Target, an ACT domain-containing protein from a Euryarchaeota archaeon: MSLLRGVVSLKQFEIFIKNRPGELARVAEALAANGINIVAIASERTRKPMIKIVTNDEQSTQSALSNGKFKFEEHELIVLELSDSPGELVKIARKLANRGLNVESIHILGRQDEYTRIGIVVDNIEKAKDALRL

Starting binder, an antibody Fv: VH: EVQLVESGGGLIQPGGSLRLSCAASGLTFSDNRMSWVRQAPGKGLEWVSVLLISGKTYYAGSVKGRFTISRDNSKNTLYLQMNSLRAEDTAVYYCARVYAFYSMDVWGQGTTVTVSS VL: DIQMTQSPSSLSASVGDRVTITCRASQSVWFLLNWYQQKPGKAPKLLIYAAKTLESGVPSRFSGSGSGTDFTLTISSLQPEDFATYYCQQSKLTSGLTFGPGTKVDIK

Backbone model:
Amino acid sequence: MSLLRGVVSLKQFEIFIKNRPGELARVAEALAANGINIVAIASERTRKPMIKIVTNDEQSTQSALSNGKFKFEEHELIVLELSDSPGELVKIARKLANRGLNVESIHILGRQDEYTRIGIVVDNIEKAKDALRL
Amino acid sequence: EVQLVESGGGLIQPGGSLRLSCAASGLTFSDNRMSWVRQAPGKGLEWVSVLLISGKTYYAGSVKGRFTISRDNSKNTLYLQMNSLRAEDTAVYYCARVYAFYSMDVWGQGTTVTVSS
Amino acid sequence: DIQMTQSPSSLSASVGDRVTITCRASQSVWFLLNWYQQKPGKAPKLLIYAAKTLESGVPSRFSGSGSGTDFTLTISSLQPEDFATYYCQQSKLTSGLTFGPGTKVDIK
């Protein structure tokens, strides 16, 4: 059984957009113009349409979004490497649930041979670190 | 407790071959990524090779084609086969477990290889 | 291929001093950087993984920072047992598992 290891050193950017064609392209063009790679991306259709991204250069991302006059928020990301064993995510979800924590978002950040790297945003980062023994 | 013990070092002439072994207690090599790292006298650490759980291998350019990392799961033993040895291969050779984020969290105490005429 | 450099190559400091060691990668390694301590005649010991996370059992006076290409190891109050050589190691596997050249810390 693999020991759970995590790190809190990355950020999710939550970019608020209009619910219309071309908004993703506008965001993507601003990031590409600054040499920023998107590591993970998700869009949600809610009352406030938004794009959630994780990138490889957080300081440049903040600058590019600010210079492009995007409305955005930043959230700390807990990064975990899960082994290929079934049920590894269930273990994480139960640990957080037992402490009353909500997962606000989850991203697959990559697969590295025998491990899947995920990023999660939680409603209380310090309590989550305690629950996961980080 | 996990412990790693290297063996098989010695004095060998240039062009020779040598096989290093790493034995473990508290750790099963078929369930773990393992690496060899070497350190020449008075020099820094140099990564040599890694063996993944899947059996996939990676090598430093300086040893590729001459060294082969392998394991024998029935003996719970990691190996480094070293062929066409050169003077610059003289070093202490460590085996190490490669864990989350490819960190080397458990190390042996090393075995010394001296390549000299 | 990723080249790693460390600065300074050596330093001397007094017990209680704050010590800072830097590590630079020739290209971005994101957060995939680990730090090791090696005392003379001993195997290396993992201190910090994933740039900033302290390995279990490592004293809290050690800390890591940085991302991308520039990383820092800090010892907030140097102790006599911290006499050692410190190595960074990038862990983007497709570029190998390359170590920096090391920084020797001598206790004055």

Binder residues are labelled HC (heavy chain) or LC (light chain), and unlabelled residues belong to the target. Numbering is sequential along each chain. All structures and binding changes are computed from predicted interfaces, and none is measured.

The site combines the target's N-terminal loop, the loop bearing Asp113 and Glu114, and neighbouring strands. At the start, Arg5 forms salt bridges with HC Asp105 and LC Glu55. HC Phe101 reaches Val79 and Glu81, HC Leu52 rests on Asp113, and LC Trp30 covers Leu10, Val39, Asn56 and Leu109.

## Step 1: HC Ala100

Glutamate in place of HC Ala100, in CDR-H3, is expected to reduce affinity. The alanine packs against Arg5. Although an acid might seem a good partner for arginine, the variant cannot be placed reliably on the target, so the cause is unclear. The alanine stays.

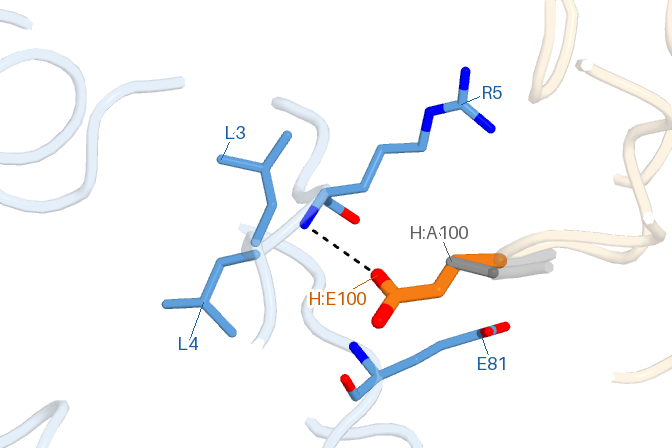
Glutamate in place of HC Ala100 near Arg5 and Glu81, with the old side chain gray, the new one orange and target residues blue. The close-ups each come from a single predicted structure, whose polar contacts are dashed; the text goes by what most predictions agree on, which may be fewer bonds.

## Step 2: LC Phe31

With serine in place of LC Phe31, in CDR-L1, predicted affinity falls sharply. The phenyl ring lies against Leu10, a hydrophobic contact that a small polar residue probably cannot supply. The variant's binding mode is uncertain, and phenylalanine is retained.

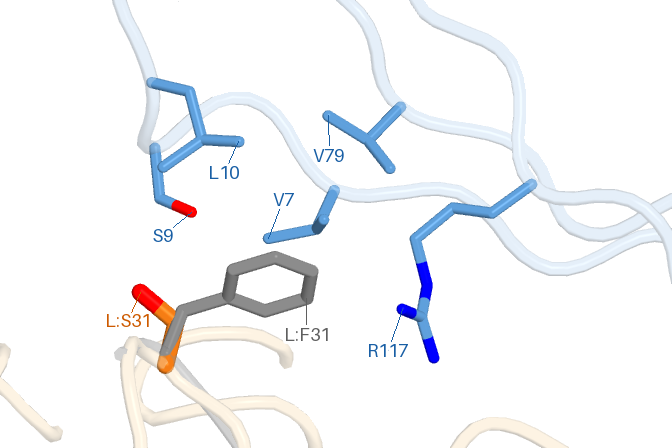
Serine in place of LC Phe31 near Val7, Leu10 and Val79, with the variant laid onto the earlier design's pose.

## Step 3: HC Phe101

Leucine in place of HC Phe101, in CDR-H3, is expected to leave affinity about the same. Leucine keeps the backbone hydrogen bond to Glu81 and gains packing with Arg117, but gives up Arg5, Val7 and Val79. The exchange appears even, suggesting that a ring is not essential. The replacement is not adopted.

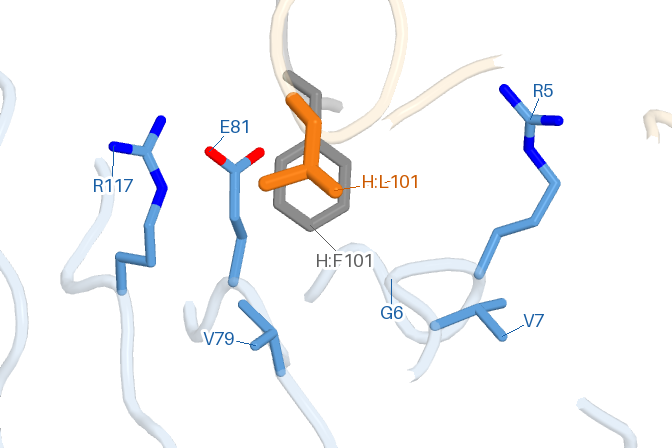
Leucine in place of HC Phe101 among Arg5, Val7, Val79, Glu81 and Arg117.

## Step 4: LC Phe31

Leucine in place of LC Phe31 is expected to reduce affinity. No dependable pose emerges to show what becomes of the Leu10 contact. The penalty is smaller than with serine, which suggests that hydrophobicity helps but a broad ring fits better. Phenylalanine remains.

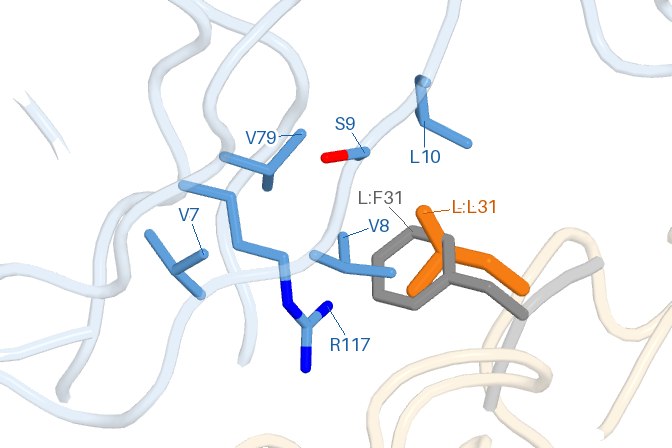
Leucine in place of LC Phe31 near Val8, Leu10 and Val79.

## Step 5: HC Ile53 and HC Tyr99

Glycine in place of HC Ile53, in CDR-H2, and phenylalanine in place of HC Tyr99, in CDR-H3, are together expected to enhance affinity. HC residue 53 only grazes Glu114 in either form, and both rings at HC residue 99 pack against Arg5. These contacts explain neither the gain nor which replacement supplies it. Both enter the best design so far.

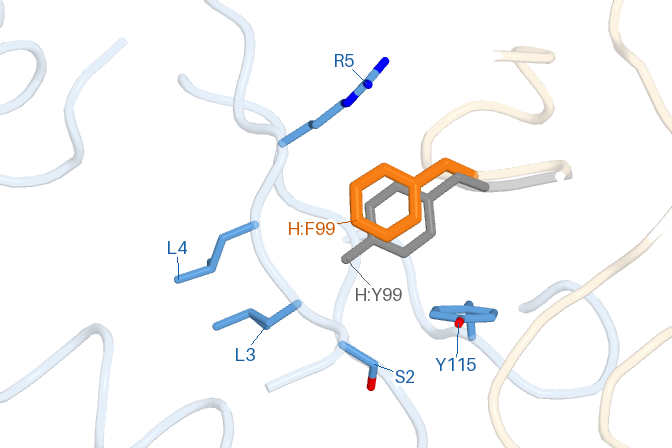
Phenylalanine in place of HC Tyr99 beside Leu3, Leu4 and Arg5.

## Step 6: LC Trp30

Expected affinity drops with glutamate in place of LC Trp30, in CDR-L1. The tryptophan covers Leu10, Val39, Asn56 and Leu109 and hydrogen-bonds to the Thr55 backbone. Glutamate trades all this for a salt bridge with Arg117, while Arg5 loses its bridge to HC Asp105 and comes near the like-charged HC Arg33. The new ion pair seems a poor substitute for covering a largely nonpolar patch, and tryptophan stays.

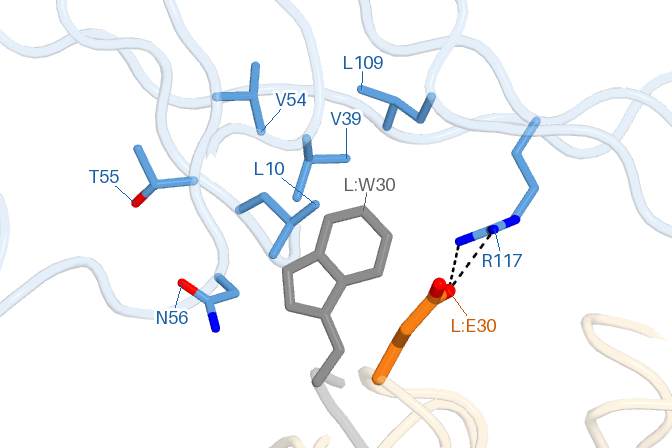
Glutamate in place of LC Trp30, shown with Leu10, Val39, Asn56, Leu109 and Arg117.

## Step 7: HC Ala100 and LC Trp30

Tyrosine in place of HC Ala100, combined with phenylalanine in place of LC Trp30, is expected to reduce affinity greatly. The variant's placement is unresolved. Tyrosine may crowd the space by Arg5, and phenylalanine lacks the indole NH that can bond to Thr55, but their effects cannot be separated. Neither is kept.

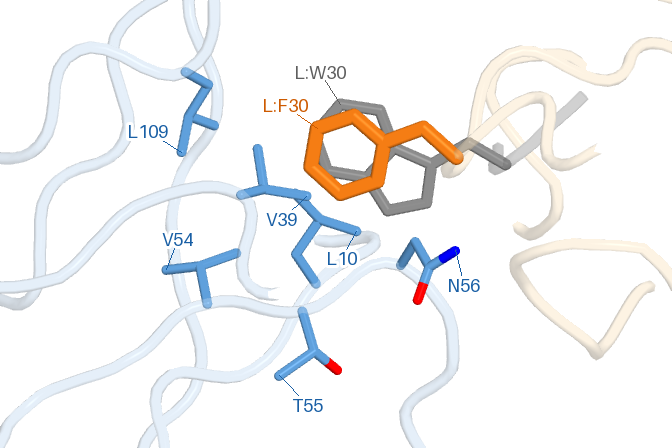
Phenylalanine in place of LC Trp30 near Leu10, Val39, Thr55 and Asn56.

## Step 8: HC Gly53

Leucine in place of HC Gly53 lowers predicted affinity. Where glycine hardly meets Glu114, leucine packs against it and makes a backbone hydrogen bond, so the contacts do not account for the loss. Given that the earlier gain included removing isoleucine, CDR-H2 may favor flexibility or little bulk here. Glycine is retained.

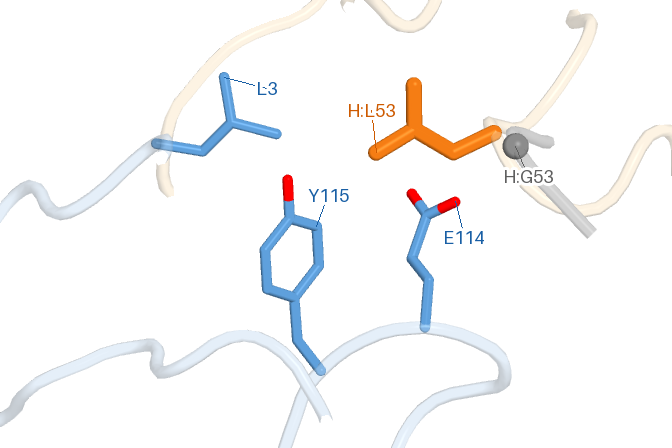
Leucine in place of HC Gly53 near Leu3, Glu114 and Tyr115.

## Step 9: LC Leu93

Tyrosine in place of LC Leu93, in CDR-L3, is expected to enhance affinity greatly. Leucine brushes Gln112 and Asp113, and tyrosine brushes only Gln112. The new contacts arise in CDR-H2: HC Leu52 packs against Glu114, HC Tyr58 against Asp113, and HC Gly53 makes a backbone hydrogen bond to Tyr115. HC Ser103 loses its bond to Arg5. The benefit is probably indirect, through better seating of the Asp113 loop. This variant becomes the best design so far.

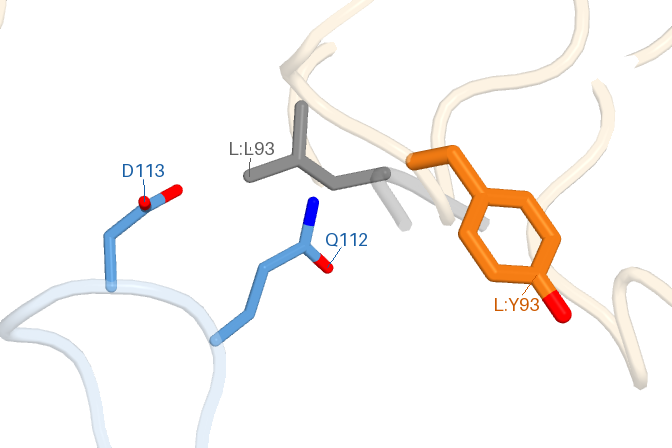
Tyrosine in place of LC Leu93 beside Gln112 and Asp113.

## Step 10: LC Tyr49

Little change in affinity is expected from arginine in place of LC Tyr49, a framework residue. Both side chains now merely skim Gly6 and Val7, with arginine also reaching Val8. New packing of HC Phe99 against Gly6 and LC Thr53 against Val8 brings no evident benefit. This peripheral position seems to tolerate charge, but tyrosine stays.

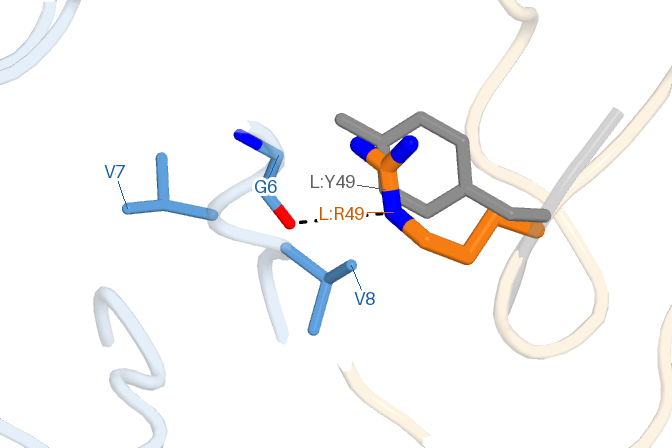
Arginine in place of LC Tyr49 alongside Gly6, Val7 and Val8.

## Step 11: HC Tyr102 and LC Trp30

Isoleucine in place of HC Tyr102, in CDR-H3, with serine in place of LC Trp30, is expected to reduce affinity. Isoleucine keeps the packing against Gln112 but loses Tyr115 and the hydrogen bond to Asp113. Serine leaves Val39 and scarcely reaches Leu10 or Asn56. The salt bridge from HC Arg33 to Glu81 also disappears. Losing either aromatic side chain could be responsible, and both are retained.

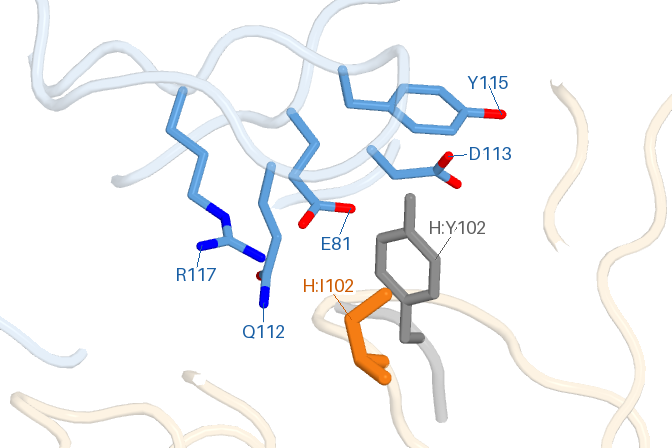
Isoleucine in place of HC Tyr102 near Gln112, Asp113 and Tyr115.

## Step 12: HC Tyr102 and LC Ala50

Aspartate in place of HC Tyr102 and lysine in place of LC Ala50, in CDR-L2, bring a large fall in expected affinity. No reliable complex is obtained. Aspartate could repel Asp113, and lysine puts a long, charged side chain where alanine meets the nonpolar Val8. Either could disrupt the fit, and the pair is discarded.

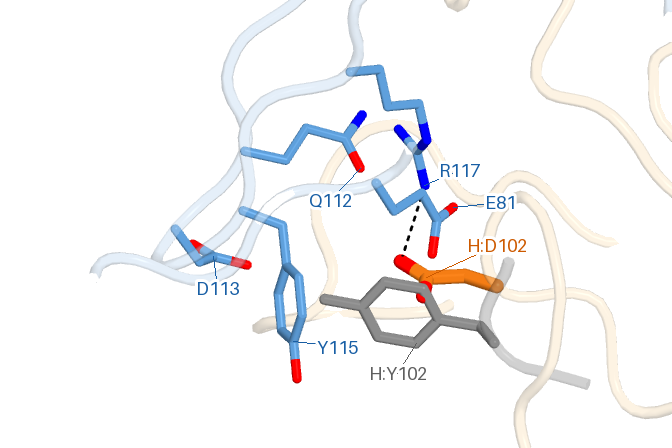
Aspartate in place of HC Tyr102 near Glu81, Gln112, Asp113 and Tyr115.

## Step 13: HC Leu52

Lysine in place of HC Leu52, in CDR-H2, is expected to reduce affinity markedly. Leucine packs against Asp113 and Glu114, whereas lysine forms a salt bridge with Asp113 and leaves Glu114. HC Arg33 switches from Glu81 to Asp113, and the backbone hydrogen bonds from HC Gly53 to Tyr115 and HC Ser54 to Glu114 vanish. The added charge appears to disturb a network worth more than the new bridges. Leucine is kept.

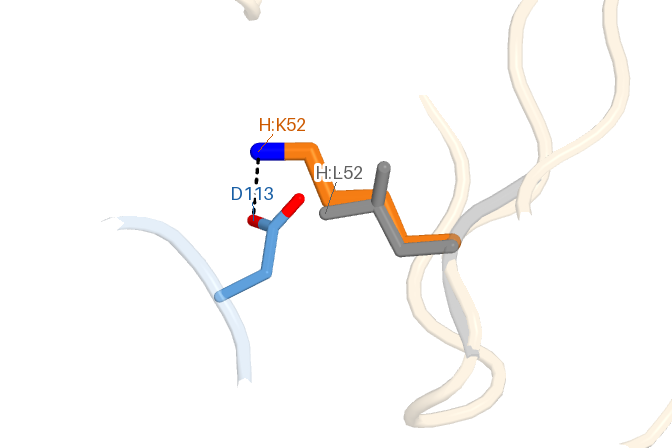
Lysine in place of HC Leu52 at Asp113, with the old binder laid onto the new pose.

## Step 14: HC Phe29 and LC Tyr93

With isoleucine in place of HC Phe29, in CDR-H1, and leucine in place of LC Tyr93, expected affinity declines steeply. HC residue 29 has no consistent target contact in either form, and LC residue 93 remains marginal. Yet HC Gly53 and HC Tyr102 lose their contacts with Tyr115, and HC Ser54 stops packing against Glu114. This fits an indirect role for LC Tyr93, although the isoleucine may also contribute. Neither replacement is adopted.

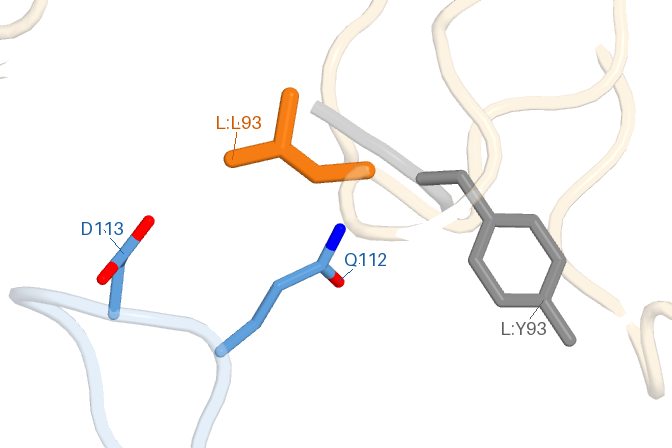
Leucine in place of LC Tyr93 beside Gln112 and Asp113.

## Step 15: HC Leu52 and HC Phe99

Phenylalanine in place of HC Leu52, together with tyrosine in place of HC Phe99, is expected to reduce affinity. HC Phe52 still packs against Asp113 and Glu114. HC Tyr99 exchanges Leu4 for Leu3 and Arg5, hydrogen-bonding to the Leu3 backbone. Meanwhile, CDR-H2 loses its backbone bonds to Glu114 and Tyr115. Either replacement might shift the binder, and the best design so far is unchanged.

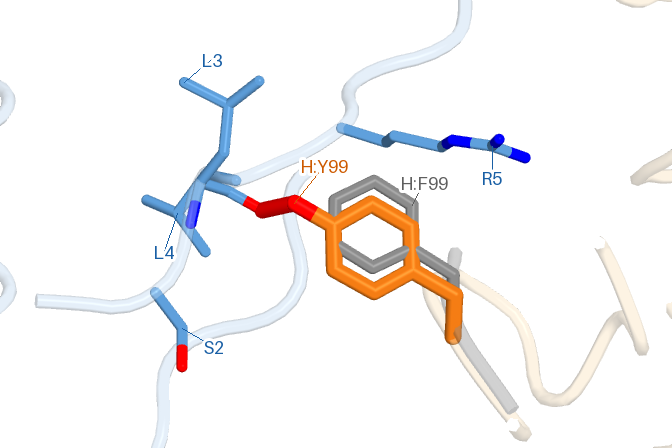
Tyrosine in place of HC Phe99 near Leu3, Leu4 and Arg5.

## Step 16: HC Phe101 and LC Trp30

A large loss of affinity is predicted for tyrosine in place of HC Phe101 with threonine in place of LC Trp30. Tyrosine adds hydrogen bonds to the Arg5 and Val79 backbones but stops packing against Gly6, Val8 and Val79. Threonine retains only Asn56, leaving Leu10 and Val39. The bridge from HC Arg33 to Glu81 also breaks. Lost nonpolar packing plausibly outweighs the new bonds, though neither replacement can be singled out. Both are dropped.

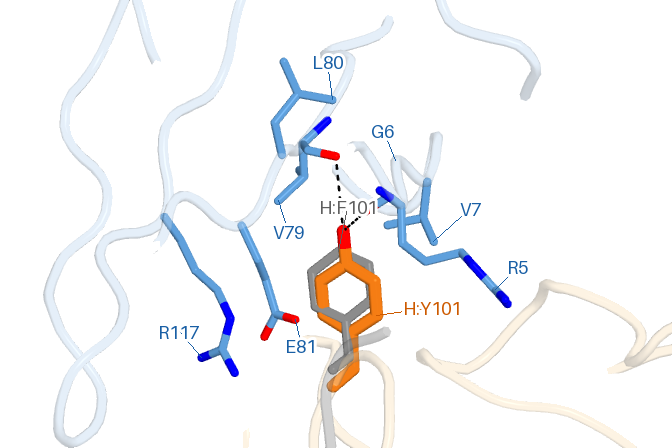
Tyrosine in place of HC Phe101 among Arg5, Val7, Val79, Glu81 and Arg117.

## Step 17: LC Thr53 and LC Thr94

Serine in place of LC Thr53, in CDR-L2, and serine in place of LC Thr94, in CDR-L3, are expected to leave affinity essentially unchanged. LC residue 53 stays at the fringe, near Val7 and Val8. LC Ser94 loses packing against Asp113 but preserves the hydrogen bonds to Gln112 and Asp113, suggesting that the hydroxyl matters more than the methyl. The threonines remain.

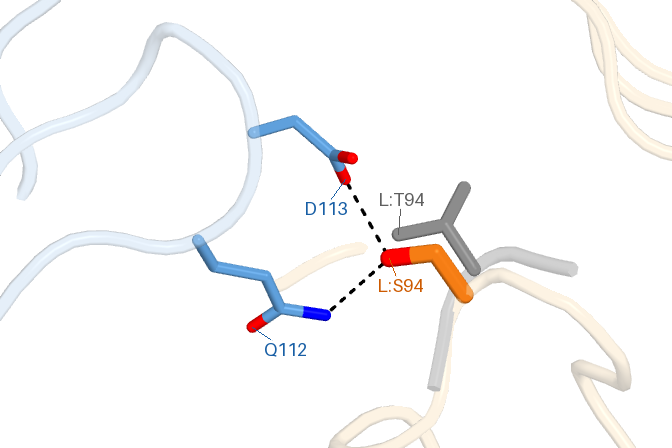
Serine in place of LC Thr94 beside Gln112 and Asp113.

## What the predictions favor

The best design overall comes from step 9 and carries HC Gly53, HC Phe99 and LC Tyr93. Its expected affinity is far above that of the starting binder, although its interface is modelled with only moderate confidence.

Final sequence: VH: EVQLVESGGGLIQPGGSLRLSCAASGLTFSDNRMSWVRQAPGKGLEWVSVLLGSGKTYYAGSVKGRFTISRDNSKNTLYLQMNSLRAEDTAVYYCARVFAFYSMDVWGQGTTVTVSS VL: DIQMTQSPSSLSASVGDRVTITCRASQSVWFLLNWYQQKPGKAPKLLIYAAKTLESGVPSRFSGSGSGTDFTLTISSLQPEDFATYYCQQSKYTSGLTFGPGTKVDIK

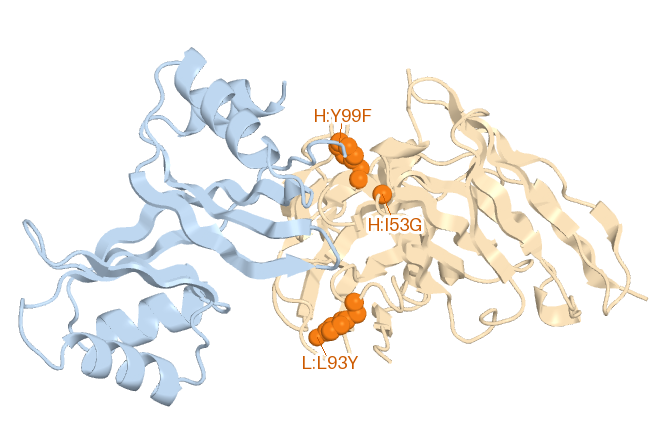
The whole final complex, with the target pale blue, the binder pale orange and side chains that differ from the start as orange spheres.

The predictions favor large aromatic residues over the target's nonpolar surface: LC Trp30 on Leu10 and Val39, and LC Phe31 on Val8 and Leu10. HC residue 101 suits a hydrophobic side chain, with phenylalanine and leucine comparable on the starting binder and both making a backbone bond to Glu81. HC Phe99 rests against Leu4.

The stretch from Gln112 to Tyr115 appears to need both packing and hydrogen bonds. These come from leucine at HC residue 52, tyrosines at HC residues 58 and 102, a small hydroxyl side chain at LC residue 94, and CDR-H2 around the flexible HC Gly53. LC Tyr93 is strongly favored despite little direct contact. HC Arg33 and HC Lys56 supply salt bridges to Glu81 and Asp113.

The predictions argue against shrinking the CDR-L1 aromatics, putting leucine at HC residue 53, or placing glutamate at HC residue 100. They also disfavor exchanging packing residues for charged ones, as at LC Trp30 and HC Leu52, even when a new salt bridge forms.